Client: My target is the Death domain-containing protein from Amphimedon queenslandica: MAEGHQLNTYIRDLNTVLSNLSHFPKDKWRSFGLEAGLYEPTLSAIEANHRGDVEGCFRECVSLWLKKKDGVDKKGAPTWLRLGDILEEIGEKDLADEIRRHG

My starting minibinder is: SAKEVKKLLEEIKNVIEEEFPDNEEFIEDQKDLAKFFKKGDASFFKIAIDFFIDQLEDYAKENPESKKAAEKLIKLNKKLLKKYKKLRKKLSQ

Co-folded model of the target and the binder:
């Protein structure tokens, strides 16, 4: 991963991010989405698409964050450091510290 | 059917090889897409296709000289998503 670059919209980047978040408690997916900057209508659509499949909900949250849905990049570019900040704000400090080491 | 999905994956690969032979990112994304189809994770596969479509739309905006070829891949990936959704609906019965 190049230093100083945003995470991009390549399938490889999505897969790499999700692999590094394998230990994230997926039932907190809505909190993740809110902190990332996704709007409530977006989160409601995610929930409707997956009907309680929290893994699917979380994966879609990450996907939409990387795609800058709802203008989430206005709260910070989608970088490893920004991902760490999101995780810390929702109470996942150990994972946040681990994620920031990619930045 | 599974045959239709596999045929579309091969068609996407062929267009990439023909129109974008030096684009390592597209080549690797198509390989990843085929890999995720084999894994059978329907949620991730559908998300991955949509991710690739967005990537191609951005590419078309930034590279007008390749817009027609990128749009061809976008159409194929949208068709792939539609056929996969139909396949998954039948399999979940």
């Amino acid at each position: 991963m190049a230093e100083g670059h945003q995470l991009n919209t390549y399938i490889r980047d999505l897969n790499t991010v999700l692999s590094n978040l394998s230990h994230f408690p997926k039932d907190k997916w809505r909190s993740f989405g809110l902190e990332a900057g996704l709007y409530e209508p977006t989160l409601s659509a995610i929930e409707a698409n997956h009907r309680g499949d929290v893994e699917g909900c979380f994966r879609e949250c990450v996907s939409l964050w990387l795609k800058k849905k709802d203008g989430v990049d206005k709260k910070g570019a989608p970088t490893w450091l920004r991902l760490g900040d999101i995780l810390e704000e929702i109470g996942e400090k150990d994972l946040a510290d681990e994620i920031r080491r990619h930045g | 059917s599974a045959k239709e999905v596999k045929k579309l994956l091969e068609e996407i690969k062929n267009v990439i090889e023909e129109e974008f032979p030096d684009n390592e990112e597209f080549i690797e994304d198509q390989k990843d897409l085929a890999k995720f189809f084999k894994k059978g994770d329907a949620s991730f596969f559908k998300i991955a296709i949509d991710f690739f479509i967005d990537q191609l739309e951005d590419y078309a905006k930034e590279n007008p000289e390749s817009k027609k070829a990128a749009e061809k891949l976008i159409k194929l990936n949208k068709k792939l998503l539609k056929k996969y959704k139909k396949l998954r609906k039948k399999l979940s019965q």

Consultant: Every structure and binding effect discussed here is computed, not measured.

Client: Would D32L with F51N make a stronger or weaker binder?

Consultant: These binder residues, in helices 2 and 3, have no assignable contacts because the starting design has no reliable placement on the target. Predicted binding is comparable to before. The variant cannot be placed either, so the start stays.

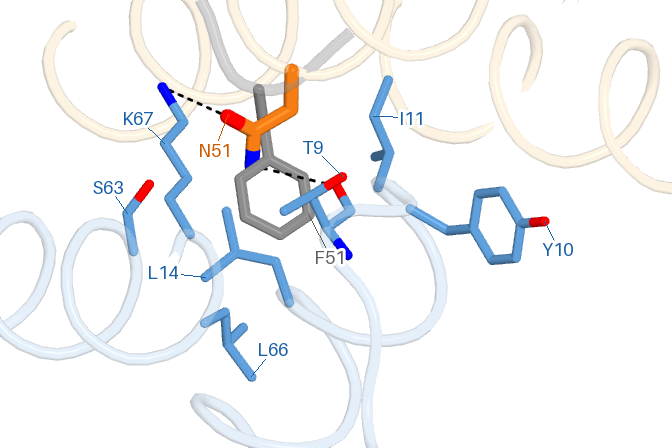
Binder change F51N near target Y10, I11 and L14, with the old side chain gray, the new one orange and target residues blue. Only one of the repeated predictions is pictured each time, with dashes for its possible hydrogen bonds; only those that persist from model to model count as bonds in the text.

Client: Is it true that E25D with F36I, both in helix 2, would leave binding unaffected?

Consultant: No, predicted binding rises, making this the best design so far. D25 forms a salt bridge with target R12 and both hydrogen-bonds to and rests against target Y10, while I36 grazes target I11. The shorter acid may position its charge well, but neither change can take sole credit.

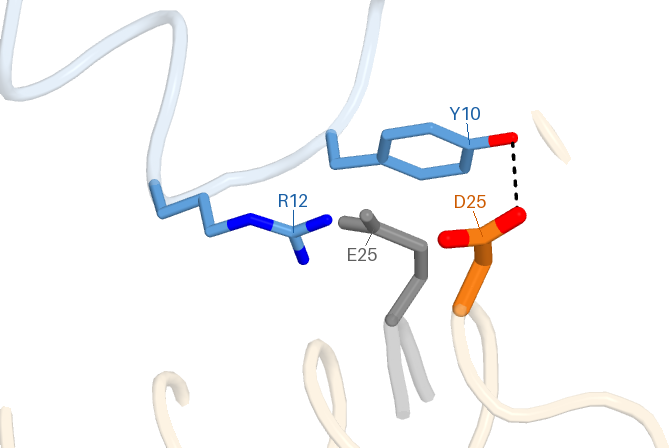
Binder change E25D near target Y10 and R12.

Client: Is the F44N, D54M variant going to bind worse?

Consultant: In helix 3, F44 lies against target L14, N15, L18 and R59, and D54 against target K67. Yes, the prediction is far worse, with no dependable docking. Losing a greasy ring over the leucines and an acid near the lysine could both hurt.

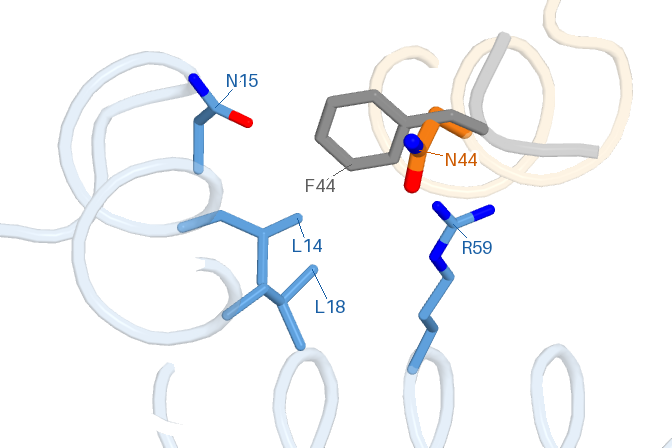
Binder change F44N, overlaid on the earlier pose, near target L14, N15, L18 and R59.

Client: Can I order I47S without worrying about losing binding?

Consultant: I47, in helix 3, leans on target R59. No, binding is predicted to drop, and the placement becomes uncertain. Serine is probably too small and polar to cover the arginine's hydrocarbon stem.

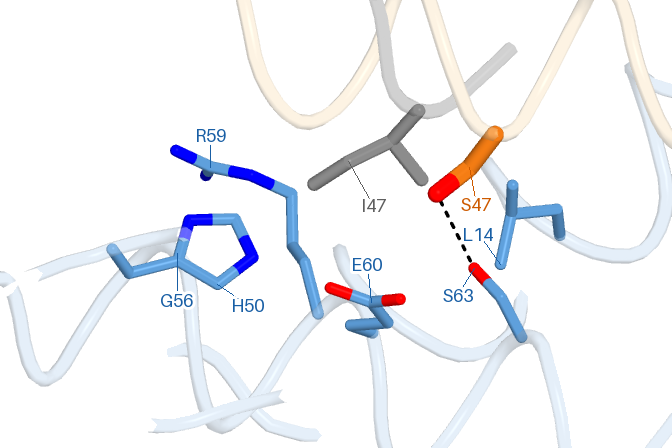
Binder change I47S near target R59, E60 and S63.

Client: Is Q55I with D58Q deleterious to binding?

Consultant: In helix 3, Q55 touches target Y10, while D58 has no lasting partner. Yes, the pair is predicted to be deleterious, leaving no clear binding mode. Branched isoleucine may fit the tyrosine less well than flexible glutamine, though D58Q could contribute.

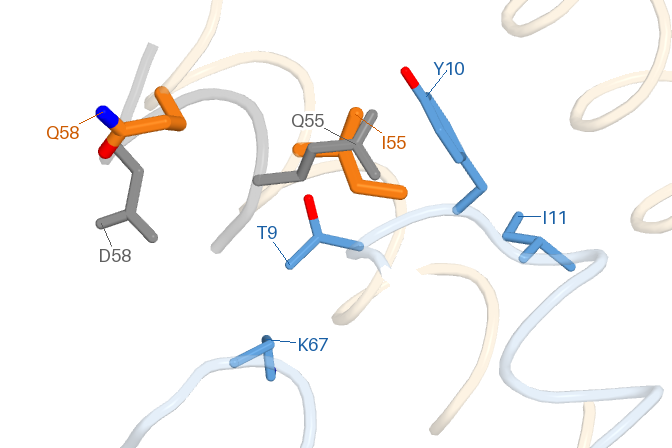
Binder changes Q55I and D58Q near target Y10 and K67.

Client: Would F51D with Q55Y give a stronger or weaker binder?

Consultant: F51 nestles among target T9, Y10, I11, L14, S63, L66 and K67, with Q55 beside that same Y10. Much weaker, by prediction, and without a settled position. Burying a charge in that partly hydrophobic patch is probably costly, and the bulkier residue at 55 may add to the cost.

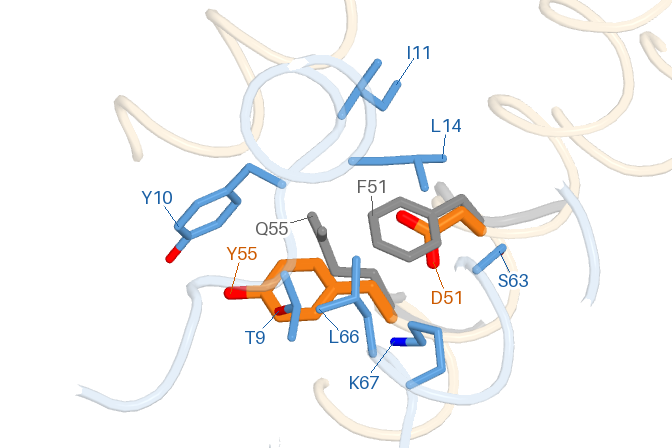
Binder changes F51D and Q55Y, overlaid on the earlier pose, near target Y10, I11 and L14.

Client: Would F44L with D54E leave binding unaffected?

Consultant: F44 spans target L14, N15, L18 and R59, and D54 meets target K67. Yes, predicted binding is essentially unaffected, so neither is kept. L44 retains only target L14, while E54 adds a salt bridge to target K67. The loss and gain may offset each other.

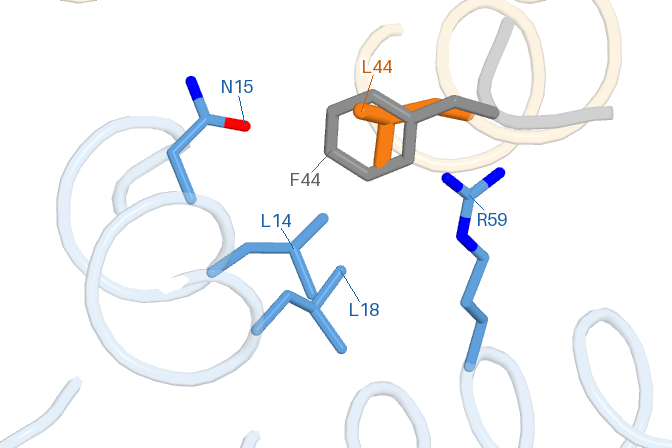
Binder change F44L near target L14, N15, L18 and R59.

Client: Is the D29Y, K46T variant going to bind worse?

Consultant: D29, in helix 2, touches target Y10 and I11 and hydrogen-bonds to the latter's backbone; K46, in helix 3, makes no consistent contact. Yes, modelled binding is worse, and the docking is unresolved. Tyrosine may crowd the target's backbone, though K46T is not ruled out.

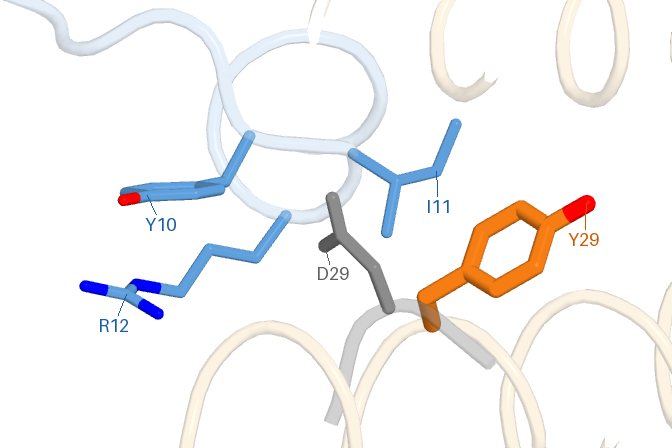
Binder change D29Y near target Y10, I11 and R12.

Client: Can I order D29L with F51Y without losing binding?

Consultant: Both old residues touch target Y10 and I11, with F51 also reaching L14 and S63 there. No, predicted binding drops sharply, and no reliable complex emerges. Leucine's side chain cannot hydrogen-bond to the target's backbone, which may matter, but the two effects cannot be separated here.

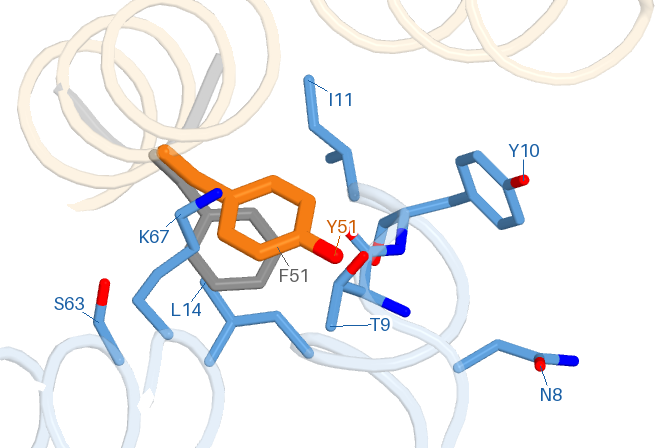
Binder change F51Y, overlaid on the earlier pose, near target Y10, I11 and S63.

Client: Is D29A with F51N deleterious?

Consultant: D29 supplies the hydrogen bond to target I11, and F51 covers the adjacent patch. Yes, severely so in the prediction, with no trustworthy placement. Losing both bond and ring plausibly explains it. F51N may have seemed harmless earlier because the start had no defined interface to lose.

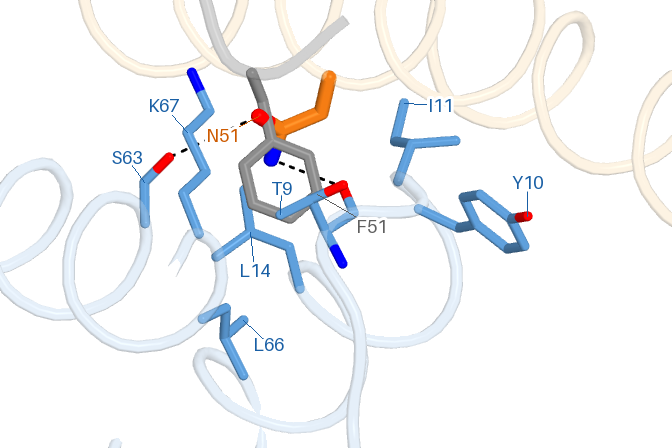
Binder change F51N near target I11, L14 and L66.

Client: Would you call I47Y with F51I stronger or weaker?

Consultant: I47 rests on target R59, and F51 on the patch around target L14. Much weaker, as computed, with the contacts undefined. Isoleucine may underfill the space left by the flat ring, while tyrosine may be too large at 47.

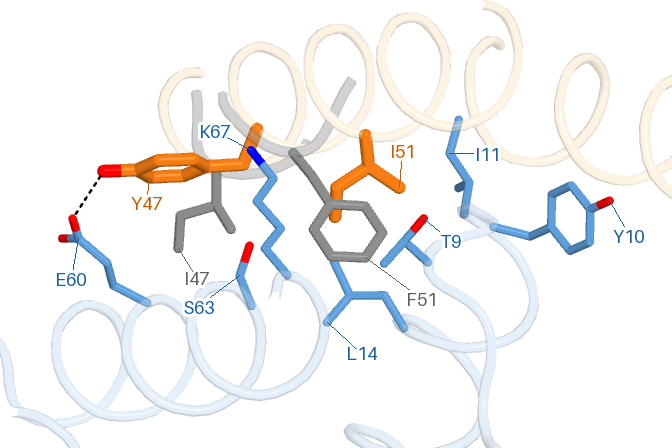
Binder changes F51I and I47Y near target L14, E60 and S63.

Client: Is it true that E28L with F51K would leave binding unaffected?

Consultant: E28, in helix 2, only brushes target R12, whereas F51 is surrounded by target residues. No, expected binding falls steeply, and the binder finds no definite position. I suspect mainly the lysine, whose charge would sit among hydrophobic residues and near target K67.

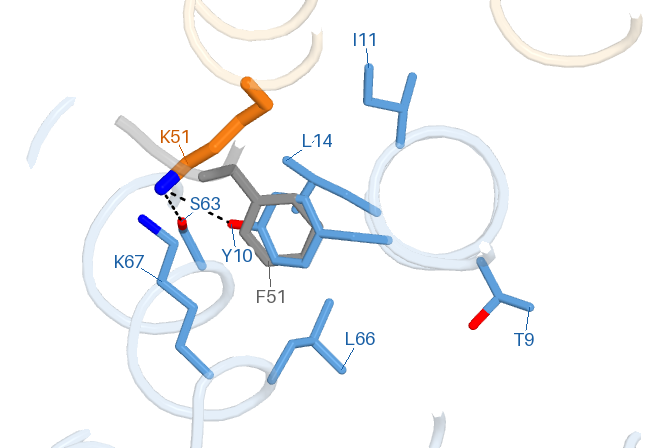
Binder change F51K near target I11, L14 and K67.

Client: Is the D25Y, F51D variant going to bind worse?

Consultant: D25 holds target Y10 and R12, and F51 covers the patch around target I11 and L14. Yes, far worse in the model, with no credible docking. Removing a salt bridge and swapping the central ring for an acid are both likely causes.

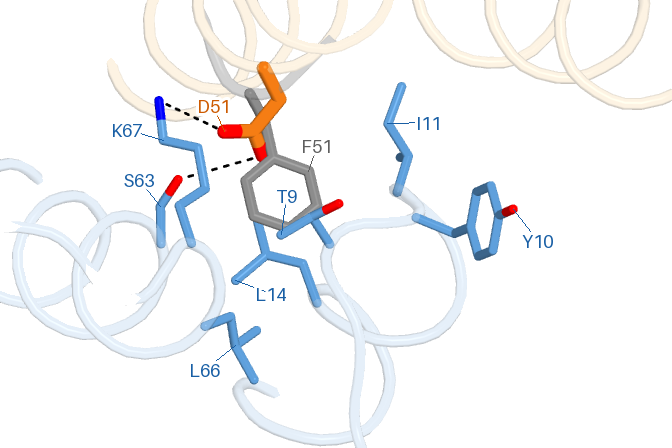
Binder change F51D near target Y10, I11 and L14.

Client: Can I order D29S without worrying about binding?

Consultant: D29 sits against target Y10 and I11, with that backbone hydrogen bond. Yes, binding is predicted to improve, and this becomes the best design so far. S29 only skims target I11, and binder D25 loses its hydrogen bond to target Y10. However, binder E28 now lies against target R12, and binder S43 hydrogen-bonds to target R59. A small, neutral, polar residue may let the binder settle better overall, so D29's own bond appears dispensable.

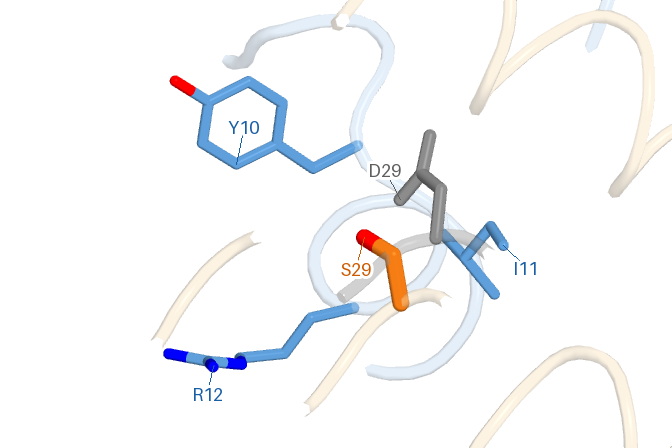
Binder change D29S near target Y10, I11 and R12.

Client: Is A2L with F51Y deleterious?

Consultant: A2, in helix 1, has no regular target contact; F51 occupies the patch that includes target L14, S63 and L66. No, the pair is predicted to be advantageous and becomes the best design so far. L2 also lacks a partner. Y51 keeps the ring's contacts except target L66 and hydrogen-bonds to the backbone of target S63. That bond is the likelier cause, though it is not isolated. The earlier loss with F51Y may therefore reflect its companion, D29L.

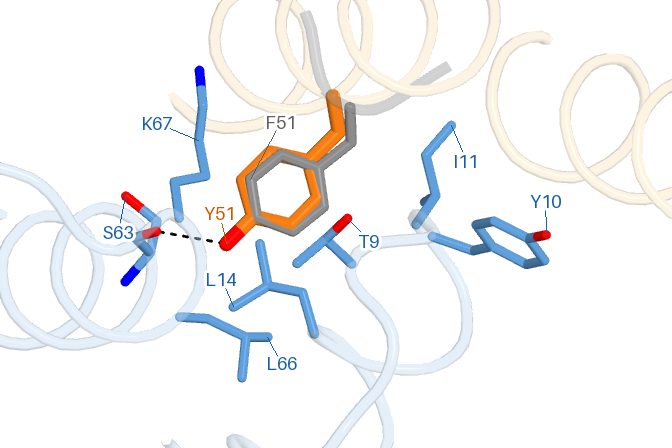
Binder change F51Y near target Y10, L14, S63 and K67.

Client: Would Y51F with Q55V be stronger or weaker?

Consultant: Y51 bonds to target S63, and Q55 leans on target Y10. Predicted binding is much weaker, with no secure placement. Phenylalanine serves at 51 in earlier designs, so the missing hydroxyl is probably only part of the reason; short, branched valine may suit 55 poorly.

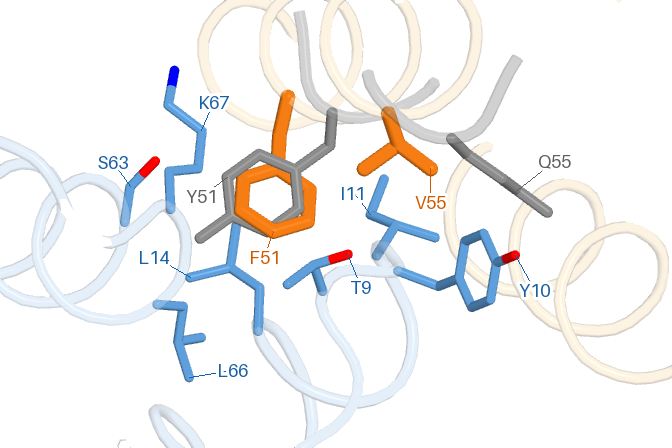
Binder changes Y51F and Q55V near target Y10 and S63.

Client: Would F52Q leave binding unaffected?

Consultant: F52, in helix 3, makes only glancing contact with target I11. No, computed binding drops greatly. Q52 and binder S29 now press on target I11, with S29 bonding to its backbone, and binder F26 meets target Y10. Meanwhile, binder D32, S43 and F44 lose contacts with target I11, R59 and N15, respectively. These exchanges do not clearly explain so large a drop; the ring may support the binder's own helix packing.

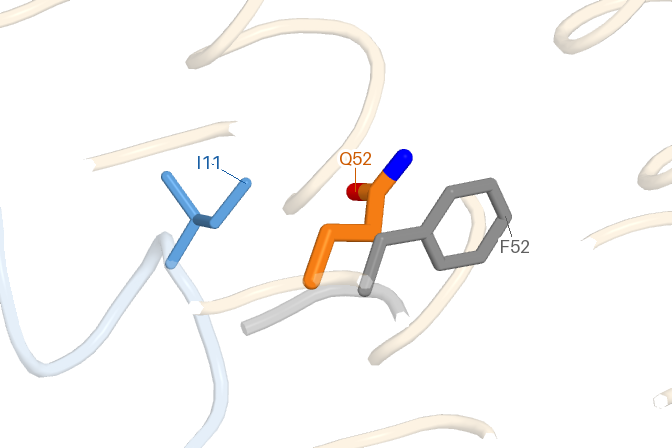
Binder change F52Q near target I11.

Client: Which design comes out best overall?

Consultant: The one carrying A2L, E25D, D29S, F36I and F51Y, which has a confidently modelled interface and is predicted to bind far better than the start: SLKEVKKLLEEIKNVIEEEFPDNEDFIESQKDLAKIFKKGDASFFKIAIDYFIDQLEDYAKENPESKKAAEKLIKLNKKLLKKYKKLRKKLSQ

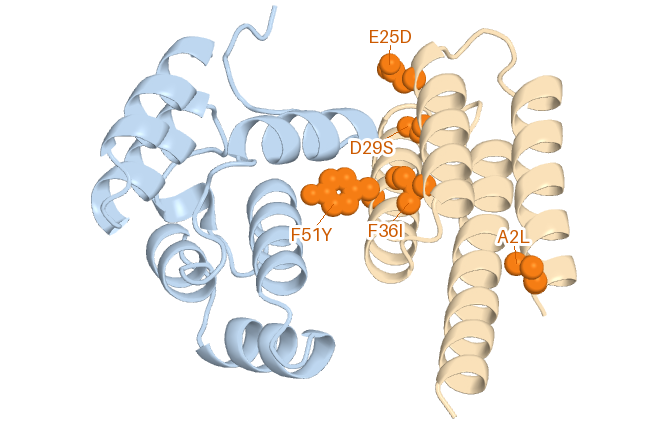
The final complex, with the target pale blue, the binder pale orange and side chains that differ from the start as orange spheres.

Client: What does this target want from a binder?

Consultant: The predictions favor an aromatic ring at binder position 51, against target Y10, I11 and L14, probably best as a tyrosine that can bond to the backbone of target S63. They also favor hydrophobic residues at binder 44, over target L14 and L18, and at 47, near target R59 and E60. Binder F52 is worth keeping, as is Q55 against target Y10, although 55 is only ever changed alongside another position.

Around that center, the modelled interface pairs acids with the target's basic residues: binder D25 and E28 with target R12, binder D41 with target R59, and binder D54 with target K67. Binder S43 adds a hydrogen bond to that R59, and a small, polar serine is preferred at binder 29.

The predictions argue against serine at 47 and glutamine at 52. On the weaker evidence of paired changes, they also discourage charged or nonaromatic residues at 51, a small polar residue at 44, and bulky residues at 29.